# Point mutations in a nanobody directed at RuvB

The target was the bacterial Holliday junction DNA helicase RuvB, possibly a single domain of it: MRDFAQIMGDGVIDDLITDKALTMLDVDHEGLDYVDQKILRTMIEMYGGGPVGLGTLSVNIAEERETVEDMYEPYLIQKGFIMRTRSGRVATAKAYEHLGYEYNEK

Starting nanobody, numbered sequentially like the target: QVQLQESGGGLVQPGGSLRLSCAASGSTSGINVMGWYRQVPGKERELVATIIRDGDTAFADSARGRFTISRGNAKNTVYLQMNNLKPEDTAVYYCWSPNTGDKPSLTWGQGTQVTVSS

Every structure and binding outcome described here came from computation, without experimental measurement.

Variant 1. P104M replaced a CDR3 proline that rested against target residues I44, E45 and Y101. The mutation was predicted to impair binding, and the starting design remained the parent sequence. The variant could not be placed on the target with confidence, so its contacts were unknown. A long, flexible methionine may have suited this site less well than the compact proline ring.

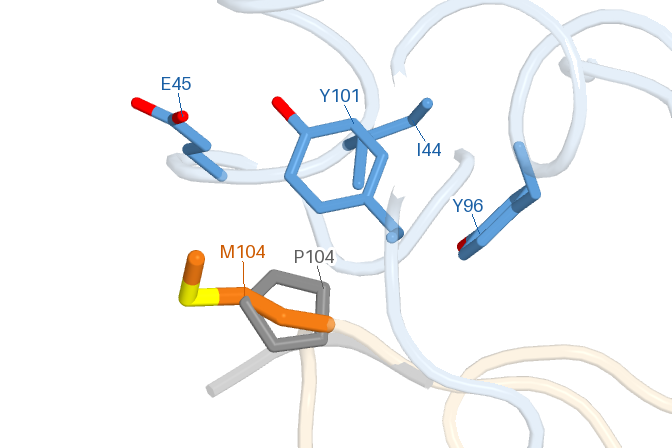
P104M beside target I44, E45, Y96 and Y101, with the old side chain in gray, the new one in orange and target residues in blue. Throughout, dashed lines are the polar contacts of just the one model drawn; the text counts only contacts that most of the models share.

Variant 2. D54S shortened a CDR2 aspartate that hydrogen-bonded to S87 in a target loop. Predicted binding was essentially unchanged, and the mutation was not kept. Serine only grazed S87, and binder D56 stopped packing against target R86, suggesting that neither original contact contributed much.

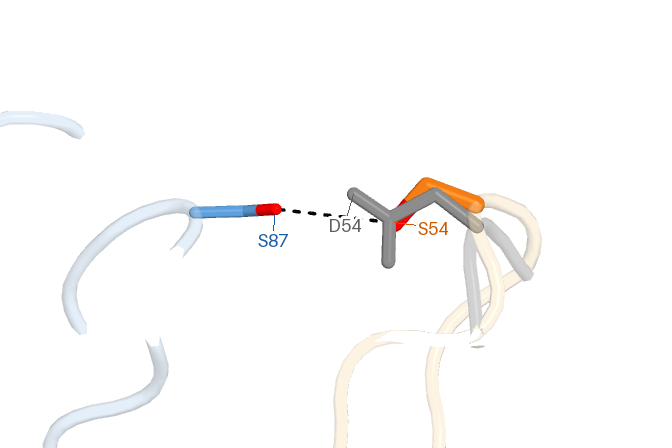
D54S beside target S87.

Variant 3. P98Q altered a CDR3 proline that lay against Y96 in a target helix. This change was predicted to improve binding and became part of the parent sequence. Glutamine preserved the packing and added a hydrogen bond to Y96, which a proline side chain cannot form. Binder N32 also bonded to the backbone of target G48, while binder I52 and T107 reached target V90 and N104, respectively. The gain probably came from giving the tyrosine a polar partner, perhaps helped by these accompanying contacts.

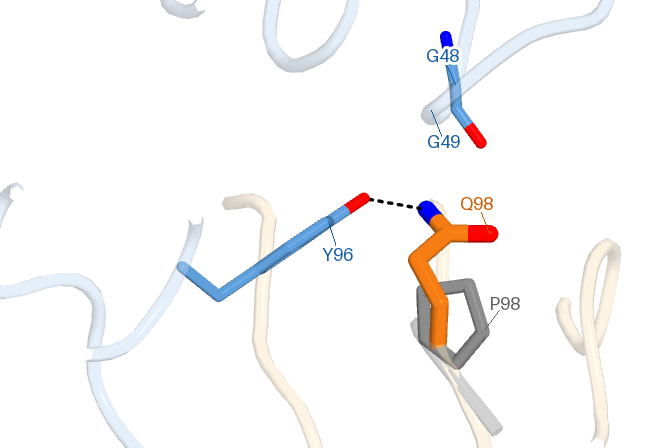
P98Q with target G48, G49 and Y96.

Variant 4. S105Q lengthened a CDR3 serine that made only marginal contact with target Y96 and E102. The variant was predicted to impair binding and was discarded. Glutamine packed against target Y103, but the adjacent binder L106 lost its backbone hydrogen bond to target E102. Binder E44 formed a salt bridge with target K94 while approaching the like-charged E30. These mixed changes did not identify a clear cause.

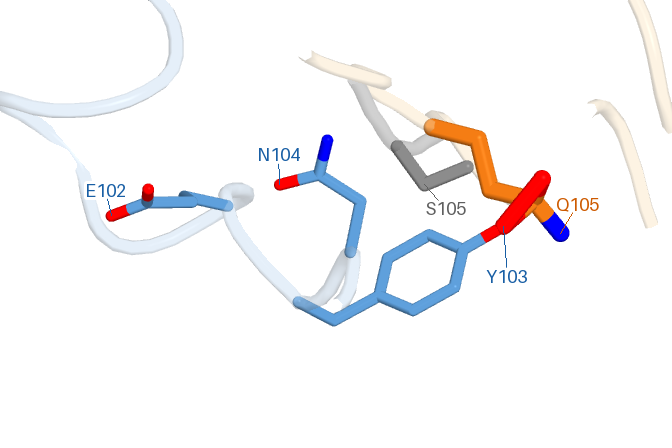
S105Q with target E102, Y103 and N104.

Variant 5. L106F changed a CDR3 leucine that packed against target A93, Y96 and Y103 and formed backbone hydrogen bonds with target E102 and N104. It was predicted to improve binding greatly and was carried forward. Phenylalanine retained those bonds and gave up A93, lying instead against target Y96, E97, Y101, E102 and Y103. A broad, flat ring probably filled this tyrosine-rich site better than a branched aliphatic chain. Elsewhere, binder S105 gained a hydrogen bond to target N104, while some contacts disappeared, including a salt bridge between binder R45 and target E97.

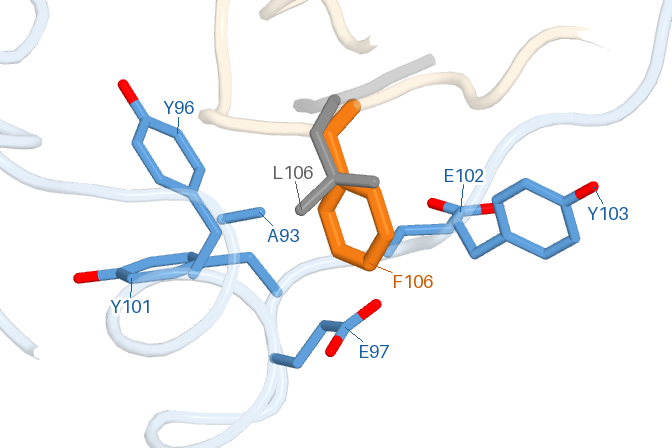
L106F among target A93, Y96, E97, Y101, E102 and Y103.

Variant 6. Q98N shortened the glutamine introduced earlier, which in the current parent sequence packed against target Y96 and hydrogen-bonded to both that residue and the G48 backbone. The shorter side chain was predicted to improve binding and was adopted. Asparagine made the same contacts, while binder W96 and T100 regained packing against target T92 and G48, respectively. Holding the same amide on a less flexible side chain may have let the loop settle more closely against the target.

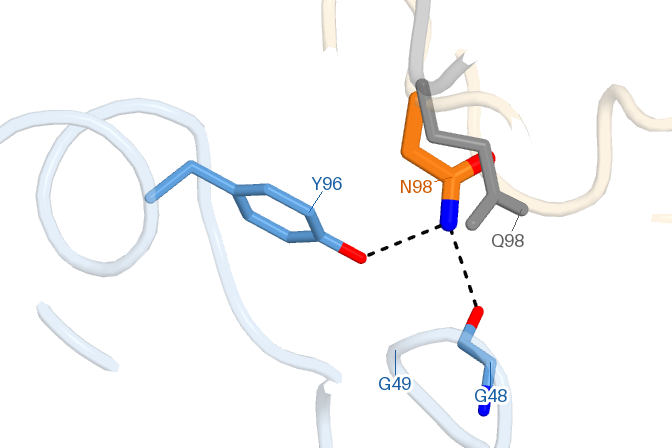
Q98N with target G48, G49 and Y96.

Variant 7. F106Y added a hydroxyl group to the binder ring lying against target Y96, E97, Y101, E102 and Y103. No appreciable change in binding was predicted, so phenylalanine stayed. Tyrosine reproduced both the packing and the backbone hydrogen bonds. The site apparently had room for the hydroxyl but offered it no useful partner.

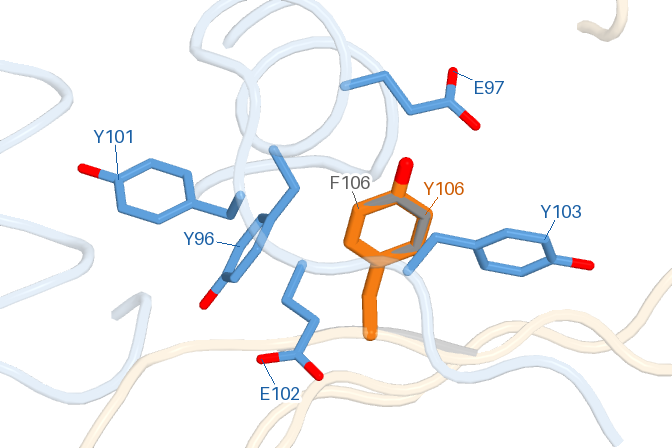
F106Y among target Y96, E97, Y101, E102 and Y103.

Variant 8. F106H placed a smaller, more polar ring in the site that phenylalanine occupied among the target tyrosines. Predicted binding again matched that of the parent sequence, which was retained. Histidine kept most of the packing and added a hydrogen bond to the backbone of target Y101. It no longer packed against target E102, and binder W108 lost its packing against target Y103. The similar results for all three rings suggested that a flat aromatic shape mattered more than hydrophobicity alone.

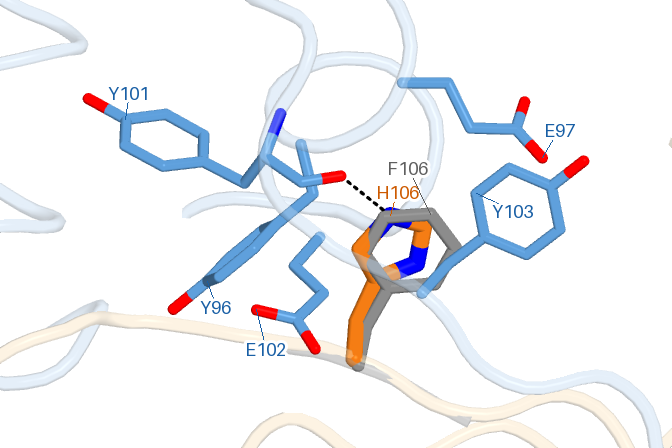
F106H among target Y96, E97, Y101, E102 and Y103.

Variant 9. I52H replaced a CDR2 isoleucine that contacted the nonpolar side chains of target P51 and V90. The substitution was predicted to impair binding and was dropped. Histidine kept the P51 contact and hydrogen-bonded to the target G50 backbone, but lost V90. Nearby, binder D56 gained contacts with target T85, and binder D54 lost its bond to target S87. The new polar contacts probably did not compensate for poorer coverage of this hydrophobic patch.

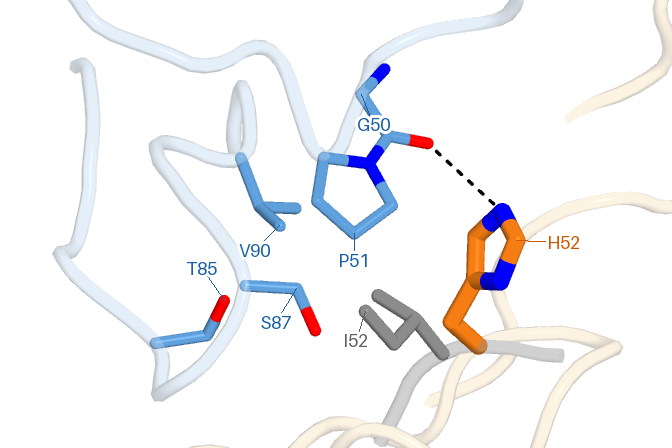
I52H with target G50, P51, T85, S87 and V90.

Variant 10. T107A trimmed a CDR3 threonine that only brushed target Y103 and N104. The mutation was neutral for predicted binding and was not retained. Alanine remained in slight contact with N104, consistent with a side chain that contributed little despite its place between the well-packed binder residues F106 and W108.

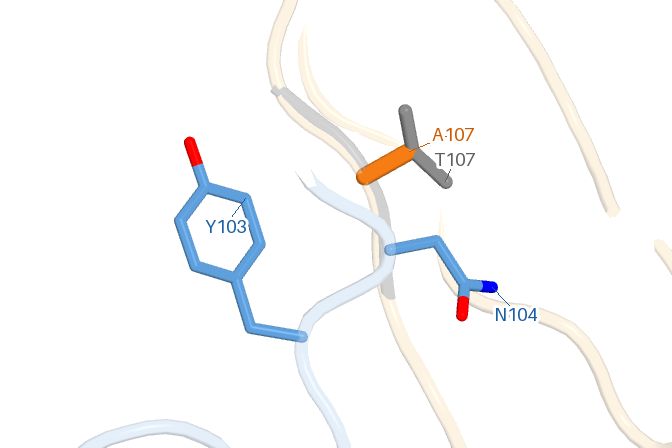
T107A beside target Y103 and N104.

Variant 11. D54F exchanged the CDR2 aspartate that hydrogen-bonded to target S87 for a bulky nonpolar residue. Binding was predicted to stay about the same, and the parent sequence was kept. Phenylalanine found no stable contact with the target. As with serine, the lost hydrogen bond appeared dispensable, and the ring probably had no nearby surface to cover.

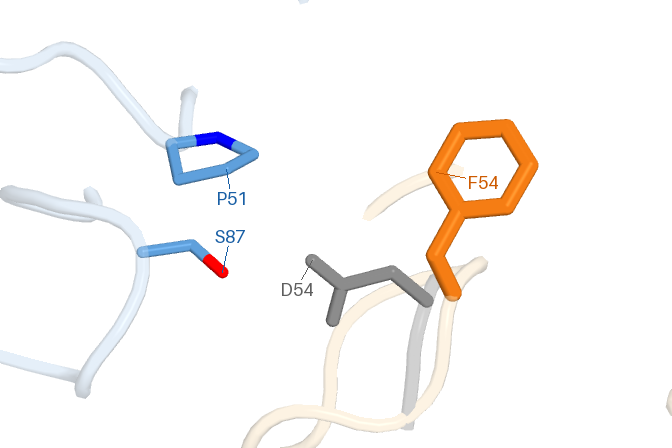
D54F with target P51 and S87.

Variant 12. N32I removed a CDR1 amide that hydrogen-bonded to the backbone of target G48 and G50. The variant showed no clear difference in predicted binding and was set aside. Isoleucine, whose side chain cannot form such bonds, barely reached either glycine. The original bonds may have been worth little more than those the same groups could make with water.

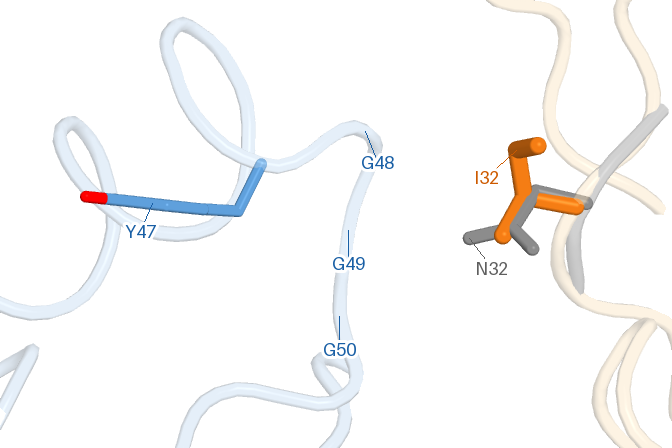
N32I beside target Y47, G48, G49 and G50.

Variant 13. P104V revisited the CDR3 proline that packed against target I44, E45 and Y101. It was predicted to leave binding essentially unaltered, and proline was retained. Valine kept Y101 and contacted target Y96 in place of I44 and E45, while binder I52 and K103 gained packing against target T85 and E102, respectively. Taken with the methionine result, this suggested that the site favored a compact side chain without strictly requiring proline.

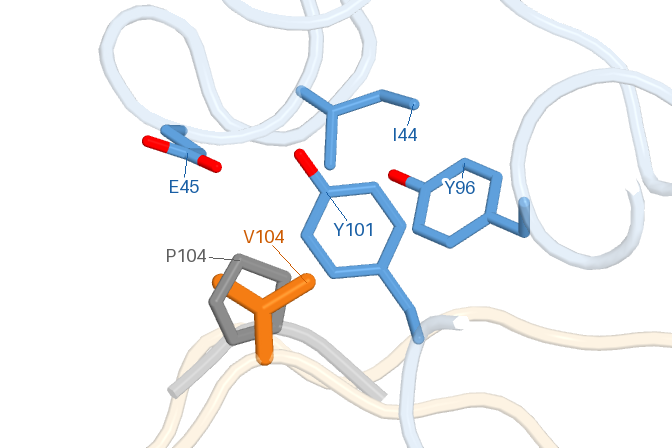
P104V with target I44, E45, Y96 and Y101.

Variant 14. W96Y reduced the size of a binder CDR3 ring that lay across target T92, A93 and Y96, at the start of a helix. The mutation was predicted to impair binding severely and was rejected. The new tyrosine packed against A93 alone. Tryptophan's fused rings probably spanned a surface that a single ring could not cover, so aromatic character was not sufficient here.

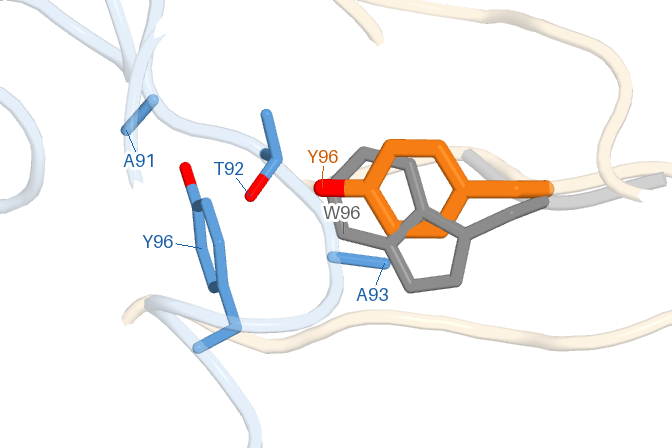
Binder mutation W96Y with target A91, T92, A93 and Y96.

Variant 15. D54S was tested again, now in the parent sequence containing N98 and F106, where the aspartate still hydrogen-bonded to target S87. Predicted binding was once more unaffected, and aspartate stayed. Serine made only faint contact with S87, and binder T50 gained packing against target M83. The tolerance at this position thus held in both backgrounds.

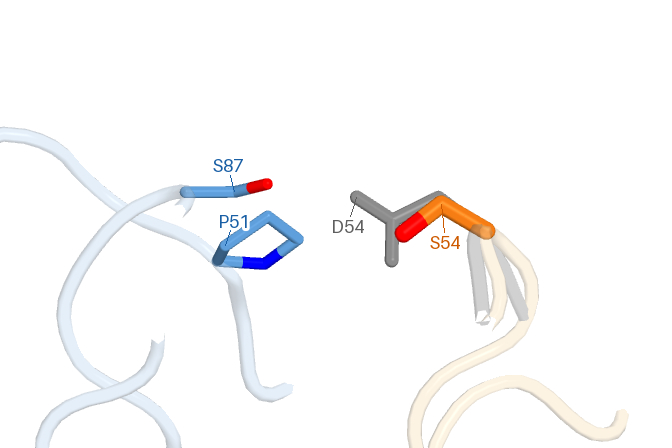
D54S with target P51 and S87.

Variant 16. N32Q extended the CDR1 side chain that bonded to the backbone of target G48 and G50. The predicted effect on binding was negligible, and the mutation was not adopted. Glutamine kept the G50 bond and packed against G48, while binder T50 again contacted target M83. Together with the isoleucine result, this pointed to a permissive position.

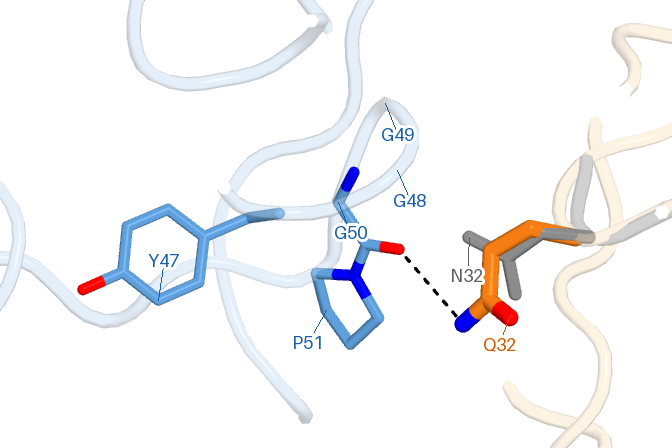
N32Q beside target Y47, G48, G49, G50 and P51.

Variant 17. S105D introduced a negative charge at the CDR3 serine that now packed against target E102 and hydrogen-bonded to target N104. Binding was predicted to be comparable, and the parent sequence stood. Aspartate packed against target Y103 instead, while binder F106 lost its Y103 packing and its backbone bonds to target E102 and N104. The contacts did not explain why these losses were tolerated. They also made the lost backbone bond a doubtful explanation for the S105Q result.

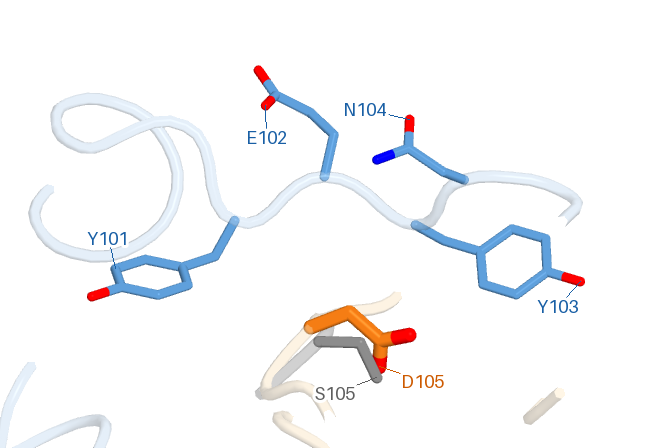
S105D with target Y101, E102, Y103 and N104.

The best design was variant 6, which differed from the start by P98N+L106F. It had a confidently modelled interface and was predicted to bind far better than the starting nanobody.

Final sequence: QVQLQESGGGLVQPGGSLRLSCAASGSTSGINVMGWYRQVPGKERELVATIIRDGDTAFADSARGRFTISRGNAKNTVYLQMNNLKPEDTAVYYCWSNNTGDKPSFTWGQGTQVTVSS

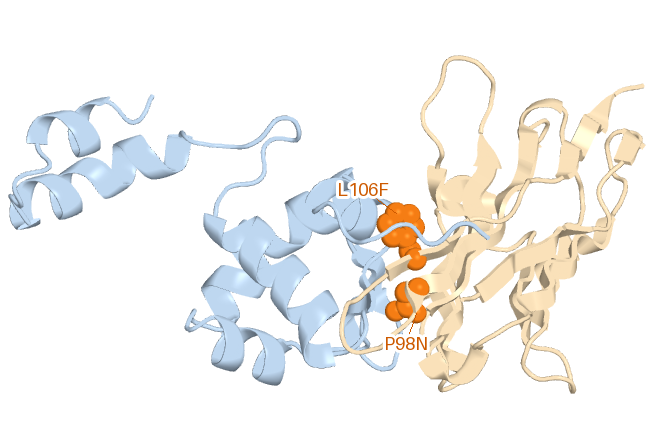
The final complex, with the target in pale blue, the binder in pale orange and the side chains that differ from the start as orange spheres.

Overall, the predictions favored a binder whose CDR3 covered the target surface from T92 to Y103. They favored tryptophan at binder position 96, across target T92, A93 and Y96, and an aromatic ring at binder position 106, where phenylalanine, tyrosine and histidine performed similarly among the target tyrosines. At binder position 98 they favored an amide, preferably asparagine, linking target Y96 and the G48 backbone. Binder position 104 suited compact proline or valine, and position 52 suited nonpolar isoleucine against target P51 and V90. Binder framework residues Y37 and W108 also contacted the helix bearing target A93 and E97, but their importance was not tested.

Binder positions 32, 54 and 107 accepted the substitutions tried without a predicted gain, and position 105 accepted aspartate as well as serine. The predictions argued against a long side chain such as methionine at binder position 104, glutamine at 105, a polar ring such as histidine at 52 and, most strongly, replacing the tryptophan at 96 with the smaller tyrosine.